# Side-chain chemistry of a minibinder against a bacterial cupin

This site on the cupin from Marinigracilibium pacificum poses a mixed chemical problem. Aromatic and aliphatic side chains lie among lysines and loops with exposed backbone, so a binder has to cover nonpolar surface while accommodating the polar groups beside it. All structures and binding outcomes here come from prediction, and none has been measured.

Target sequence: MHRNDKYSEMSKGTVLILDKIVEYTSSAVNKKTIIKKNTGNITAISFDRGEELTQNSLPFDTFIQVMDGKTEVTIDKKSSKLLKGEAIIIPAHSLYTIKASDERCKIIAIIIKSGYENLSLN

Starting binder sequence: HLDFASPQDERKYLAFYSYFTNEIRSYRRKLRAVRAAGDGAAELEEAANLEYNLRLEEEDLEHFLSVIRRKAQ

Computed backbone of the complex, before any changes:
Amino acid sequence: MHRNDKYSEMSKGTVLILDKIVEYTSSAVNKKTIIKKNTGNITAISFDRGEELTQNSLPFDTFIQVMDGKTEVTIDKKSSKLLKGEAIIIPAHSLYTIKASDERCKIIAIIIKSGYENLSLN
Amino acid sequence: HLDFASPQDERKYLAFYSYFTNEIRSYRRKLRAVRAAGDGAAELEEAANLEYNLRLEEEDLEHFLSVIRRKAQ
């Protein structure tokens, strides 16, 4: 069943144009699930100018790549500006903000749900 | 009772546990809201998608806990 619900995965085997997966909405942040599995997820996110997303510390690394426009990613109070085609890895257990300060932007966010296998118990 | 090798290991465990349980709680809340909004075709379809995602997160928590239990043995 092919649905436009933002929680449903996109159709497999069909060519995707990454910066067309989500649309911009005035004064809003939009999200669209591309892949969602137990082991990870891929989400497309659009930010109108001035919009931001602040995330509490996740226990997983998050890979962010800019597909359109530009954005400012702040990780534990250190800011990086990313242009189209640039990417950054947000470390697990970091606080971060993704903000479209000067220009609207679209990103792809990838989370790999791993790391708890490394916990040590006595 | 889990006996972690360090306080850092315990904090990471709690962060993982909190992540999975918060996701489950969030999907349960959304599911309740959609069901309360009605039983039209759109609401039923959205509820089915939310139920699928909720089950994925529940399985994720279960897998996480199983990995931790094996380490405690």

The 73-residue binder has an N-terminal loop and two helices. The loop runs along target Ser120 to Asn122. Helix 1 presents Phe16, Tyr19 and Phe20 to a patch around target Pro59, Phe60 and Tyr116, while helix 2 stretches from target Tyr7 past Lys36 and Lys113 to Glu117. Each round applies mutations to the baseline, the best design so far, and they are kept only if the prediction improves.

## Helix 1 and the edge of helix 2

Round 1 introduces E45I+E46Q, and the modelled likelihood of binding is about the same. Both mutations remove negative charge from helix 2. Ile45 reaches target His2, where Glu45 has no lasting partner, and position 46 trades a faint contact with target Tyr7 for one with Asp5. This edge appears tolerant, and the starting design remains the baseline.

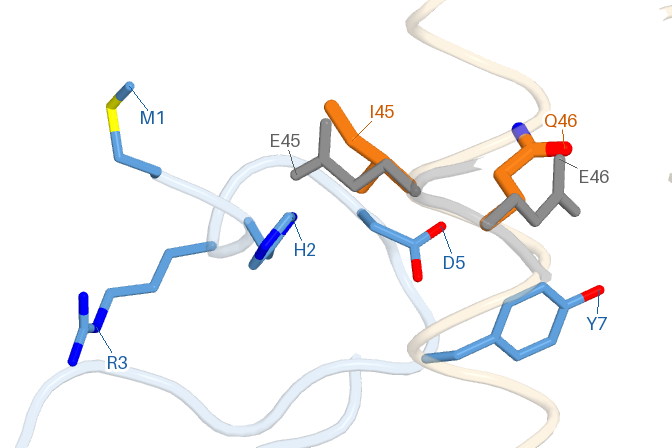
E45I+E46Q is shown near target His2, Asp5 and Tyr7, with old side chains in gray, new ones in orange and target residues in blue. These views use one predicted model apiece and draw its polar contacts as dashes; the text goes by what most predictions agree on, which may be fewer bonds.

With Y19L+N53F in round 2, the design is less likely to bind, by the model. Leu19 keeps target Pro59 and Phe60 but loses the tyrosine's reach to Leu58 and Lys113. On helix 2, Phe53 spreads over target Tyr7, Ser8, Glu9, Thr33 and Lys36, but gives up the hydrogen bond from Asn53 to the Tyr7 backbone. Either loss could outweigh the added surface.

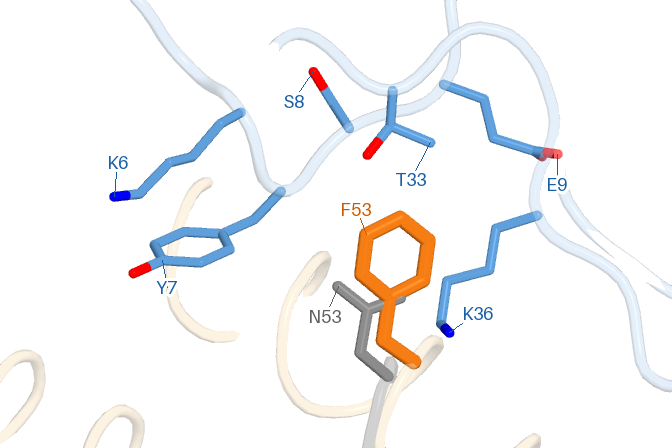
N53F is shown with target Tyr7, Ser8, Glu9, Thr33 and Lys36.

Round 3, F16Y+N49E, leaves predicted binding essentially unchanged. Tyr16 preserves the phenylalanine's contacts with target Pro59, Phe60, Gly115, Tyr116 and Leu119, and adds a hydrogen bond to the Tyr116 backbone. Glu49 on helix 2 settles against target Tyr7. The new hydrogen bond may only repay the cost of taking the hydroxyl out of water.

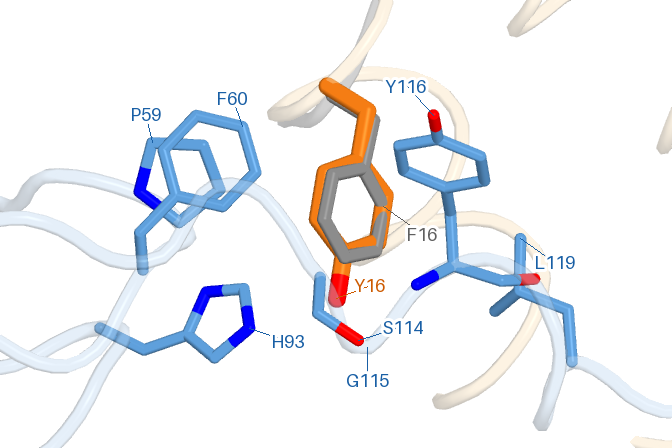
F16Y is shown among target Pro59, Phe60, Gly115, Tyr116 and Leu119.

In round 4, F16I+V67F makes binding less likely in the model. Both original residues touch target Tyr116, from different helices. The variant cannot be placed reliably, so its contacts are unknown. A branched isoleucine may fit poorly where a flat ring sits, or the larger Phe67 may crowd the target tyrosine.

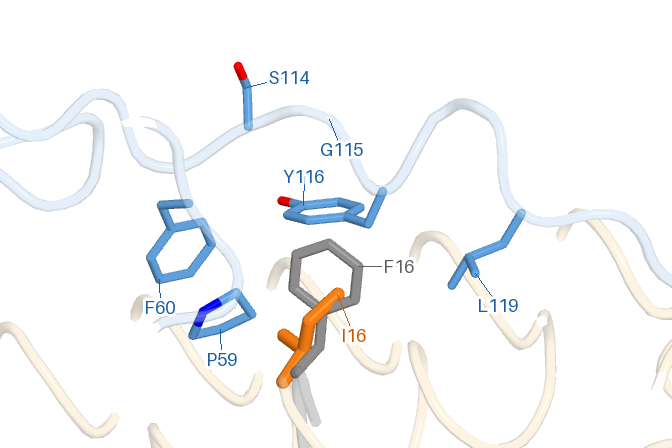
F16I is shown with target Pro59, Phe60, Tyr116 and Leu119.

Y19K+E46D, in round 5, is far less likely to bind, by the model. No dependable arrangement of the complex emerges. Lysine plausibly removes the aromatic cover over target Leu58, Pro59 and Phe60 while bringing positive charge near Lys113. Binder Glu46 only grazes target Tyr7, but its replacement may also contribute.

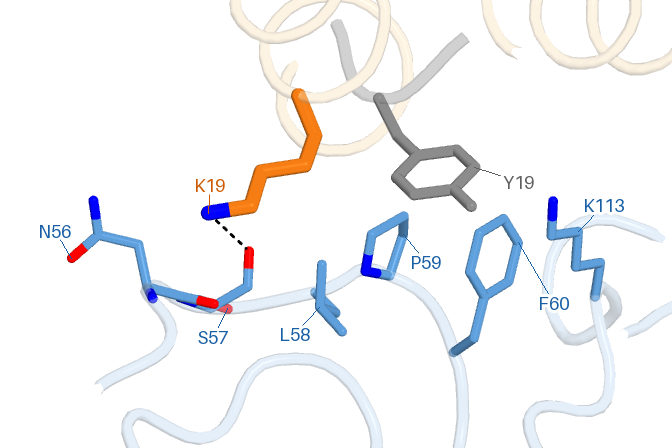
Y19K is shown beside target Leu58, Pro59, Phe60 and Lys113.

Round 6 combines F16K+E46P, and the predicted chance of binding falls sharply. The binder's placement is again uncertain. Lys16 would put a charge into the nonpolar patch around target Phe60, and proline, which lacks a backbone amide hydrogen, could distort helix 2.

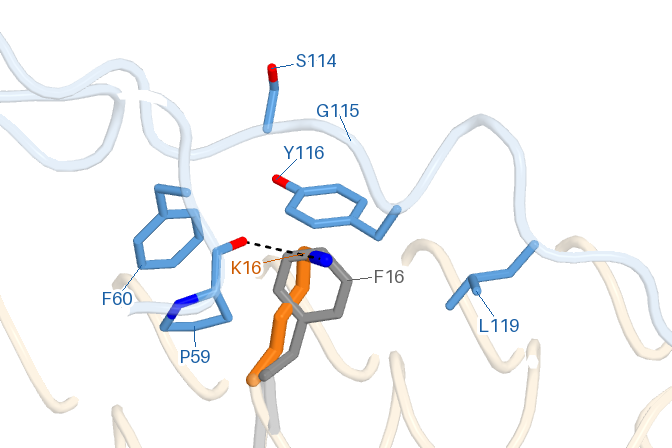
F16K is shown with target Pro59, Phe60, Tyr116 and Leu119.

## The N-terminal loop and the helical faces

For F4H+Y13L in round 7, the model finds binding less likely. In the baseline, Phe4 in the loop rests against target Leu121, and Tyr13 on helix 1 brushes target Leu119. The more polar histidine may be a poorer partner for leucine, but there is no reliable complex to support that reading or separate the mutations.

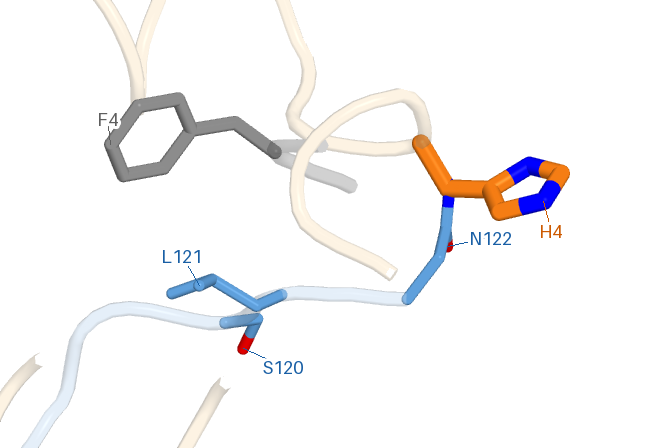
F4H, laid onto the earlier design's pose, is shown with target Ser120, Leu121 and Asn122.

Round 8 tests E45F+L56F, which the model rates about as likely to bind as the baseline. Phe56 on helix 2 extends the leucine's contact with target Lys36 to Lys37, while Phe45 finds no stable partner. Other contacts form with target Tyr7 and Lys36, but binder Phe20 leaves target Phe60 and binder Glu57 loses its salt bridge to Lys113. The gains and losses may cancel.

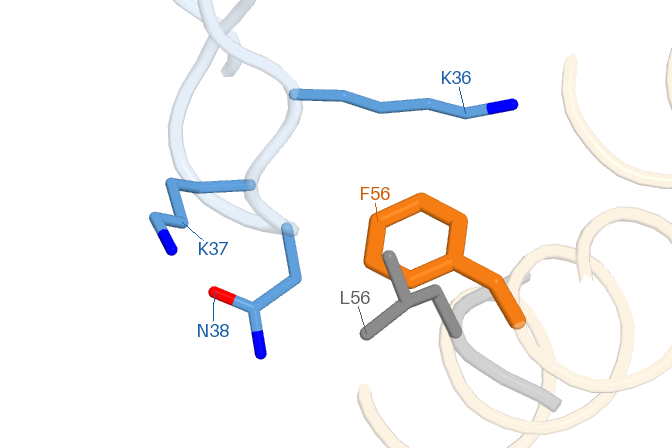
L56F is shown next to target Lys36, Lys37 and Asn38.

After D9W+F16L in round 9, modelled binding is far less likely. The variant has no trustworthy docked position. Tryptophan cannot accept a hydrogen bond as aspartate does, which may break the link from Asp9 on helix 1 to the target Ser120 backbone. Leu16 also removes the ring from the nonpolar patch.

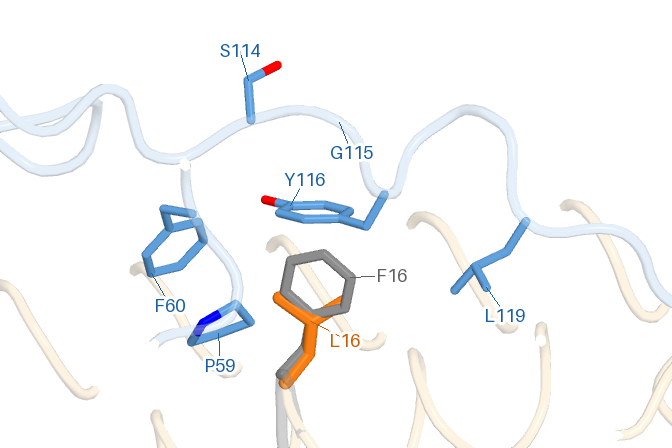
F16L is shown with target Pro59, Phe60, Gly115 and Tyr116.

Round 10 brings A15I+F16L and a lower predicted likelihood of binding. Ile15 makes firmer contact with target Pro59 than alanine does. Leu16 retains target Pro59, Phe60 and Tyr116 but loses Gly115 and Leu119, and binder Phe20 parts from Tyr116. Hydrophobicity alone seems insufficient at position 16, although Ile15 may share responsibility.

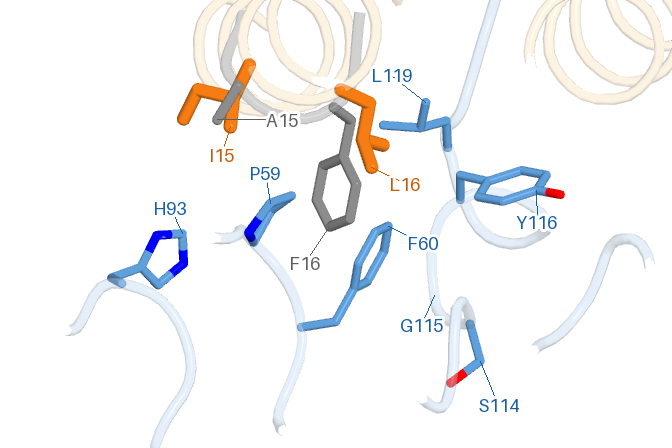
A15I+F16L is shown with target Pro59, Phe60, His93, Tyr116 and Leu119.

## Polar contacts and their nonpolar neighbors

The round 11 variant, D3T+K71Q, is less likely to bind, by the model. Thr3 keeps only the backbone pairing with target Asn122. Near the end of helix 2, Gln71 still engages target Glu117 but loses the lysine's hydrogen bond to the Leu119 backbone and its contact with Leu119 and Leu121. The bond from binder Asp9 to target Ser120 also disappears. A shorter, neutral side chain may bridge these backbone groups less well than lysine.

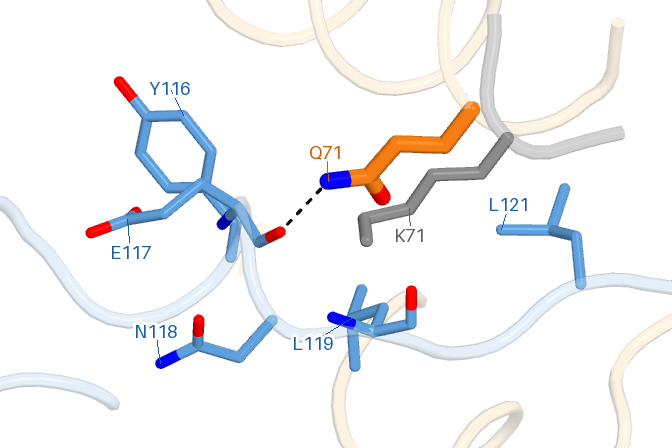
K71Q is shown near target Glu117, Leu119 and Leu121.

The round 12 variant, K12Y+D60N, is more likely to bind, by the model. Tyr12 on helix 1 meets target His93 and Leu119, as the lysine does, but with a flat ring. On helix 2, Asn60 exchanges a salt bridge to target Lys113 for a hydrogen bond to the Asn38 backbone, perhaps because an amide can donate as well as accept.

Binder Tyr19 gains a hydrogen bond to target Lys113, binder Glu45 and Asn49 reach Tyr7, and binder Glu57 loses its salt bridge to Lys36. Neither mutation can be credited alone, and both pass into the new baseline.

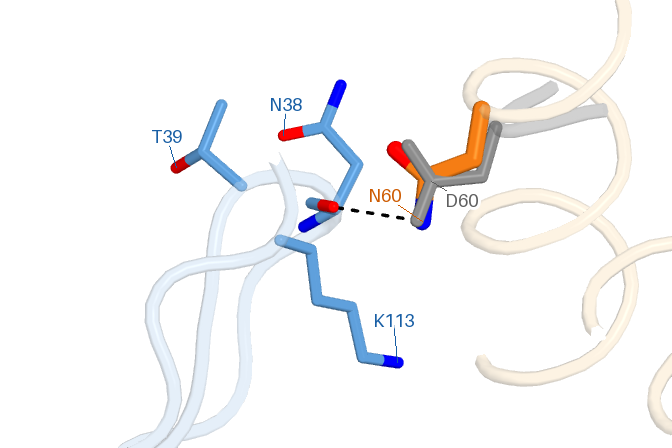
D60N is shown with target Asn38, Thr39 and Lys113.

In round 13, F16K+L56Y makes predicted binding far less likely. Baseline Leu56 lies along target Lys36, Lys37 and Asn38, but the variant's contacts cannot be assigned with confidence. Since a ring at position 56 is tolerated in round 8, the charge replacing Phe16 is the likelier cause.

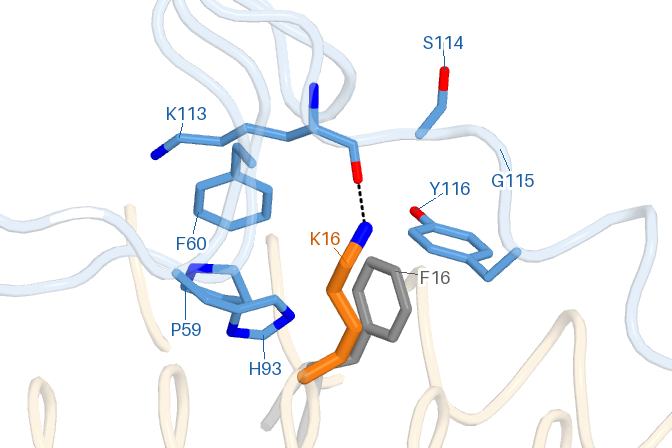
F16K is shown among target Pro59, Phe60, His93, Lys113 and Tyr116.

Round 14 applies F4I+E46D, and the model judges binding much less likely. Ile4 only skims target Ser120 to Asn122, whereas Phe4 rests on Leu121. Binder Asp3 loses a hydrogen bond to Asn122 and binder Phe16 loses Leu119, despite new contacts elsewhere, including Asp46 with target Tyr7. The loop may depend on the ring for its seating. However, aspartate is a poor helix former, and E46D also accompanies the large drop in round 5.

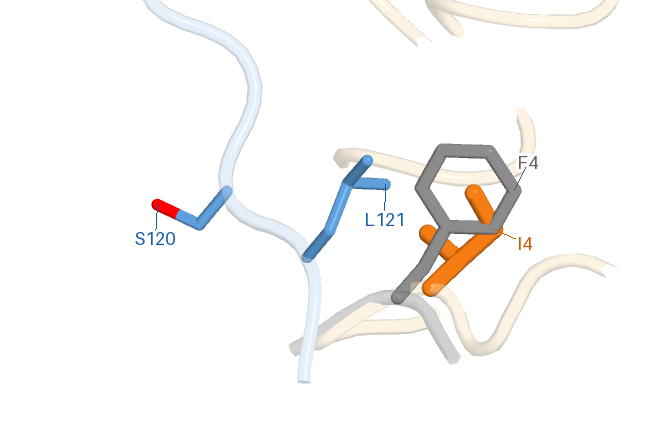
F4I is shown beside target Ser120 and Leu121.

With A15R+K71S in round 15, the computed likelihood of binding drops steeply. Arg15 gains a hydrogen bond to target His93, but Ser71 loses the bonds to the target Glu117 and Leu119 backbone and scarcely reaches Leu121. Binder Phe16 also loses Leu119. Together with round 11, this suggests that the lysine's length and charge matter, though a bulky residue at position 15 could also interfere.

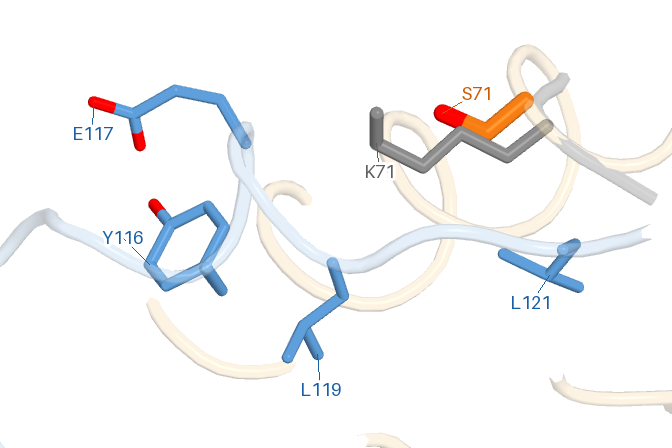
K71S is shown with target Tyr116, Glu117, Leu119 and Leu121.

D3N+A48E, in round 16, makes no clear difference to predicted binding. Asn3 retains the backbone pairing with target Asn122 without the aspartate's other contacts, and position 48 on helix 2 has no regular target partner before or after. The Asp3 side-chain contacts thus appear dispensable, which points toward K71Q as the costlier mutation in round 11.

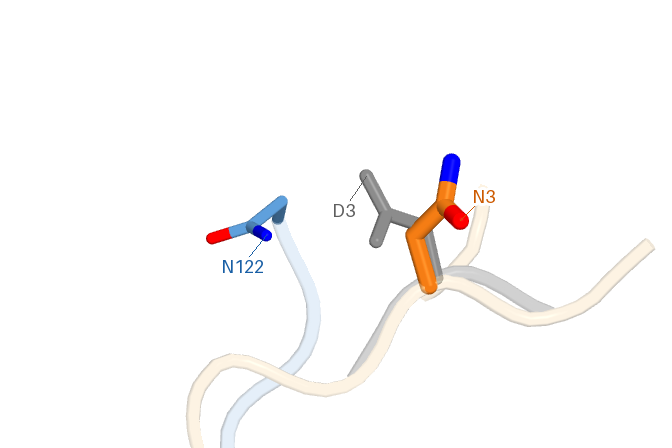
D3N is shown next to target Asn122.

Round 17 introduces L61F+H63N on helix 2, and the model finds binding more likely. Neither leucine nor phenylalanine at position 61 makes a lasting target contact. His63 lies against target Tyr116, whereas Asn63 only grazes it and Asn38, so the mutated residues' own contacts do not explain the gain.

Nearby, binder Asn53 gains a hydrogen bond to target Lys36, Glu59 meets target Asn38, and Asn60 bonds to the target Lys113 backbone. Binder Tyr12 loses Leu119, and target Lys36 loses its hydrogen bond with Tyr27 and its packing with Asn53. A small repositioning of helix 2 is possible. Both mutations are kept.

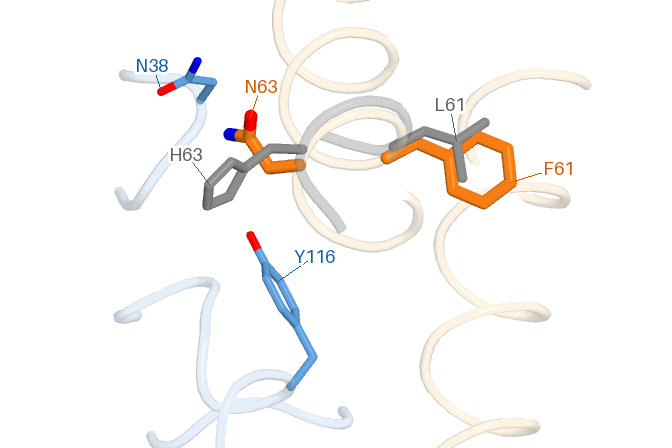
L61F+H63N is shown with target Asn38 and Tyr116.

## The whole interface

The best design carries K12Y+D60N+L61F+H63N. By the model, it is far more likely to bind than the starting design, and its interface is predicted with confidence.

Final binder sequence: HLDFASPQDERYYLAFYSYFTNEIRSYRRKLRAVRAAGDGAAELEEAANLEYNLRLEEENFENFLSVIRRKAQ

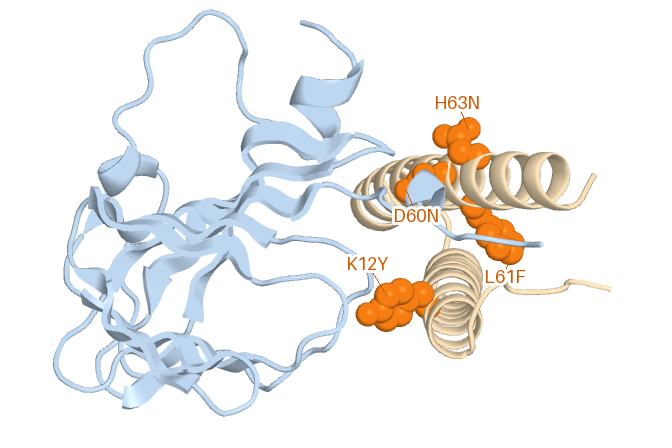
The whole final complex is shown with the target in pale blue, the binder in pale orange and the side chains that differ from the start as orange spheres.

The predictions favor aromatic cover for target Pro59, Phe60 and Tyr116: phenylalanine or tyrosine at binder position 16 and tyrosine at 19, alongside the untested Phe20. Along the target's C-terminal stretch, they favor Phe4 against Leu121, backbone pairing through binder positions 3 and 5, Asp9 beside Ser120, and a long, charged Lys71 that reaches the Glu117 and Leu119 backbone.

Around target Lys36, Asn38 and Lys113, the preferred face is largely polar, with binder Asn53, Glu59 and Asn60 making hydrogen bonds and Glu57 a salt bridge. Tyr12 with Asn60, and Phe61 with Asn63, are favored as pairs. Binder positions 3, 45, 48, 49 and 56 tolerate at least some change.

Because every round changes two residues, preferences at single positions remain inferences. Within that limit, the predictions argue against aliphatic residues or lysine at binder positions 16 and 19, histidine or isoleucine at 4, shorter neutral side chains at 71, and possibly proline or aspartate at 46.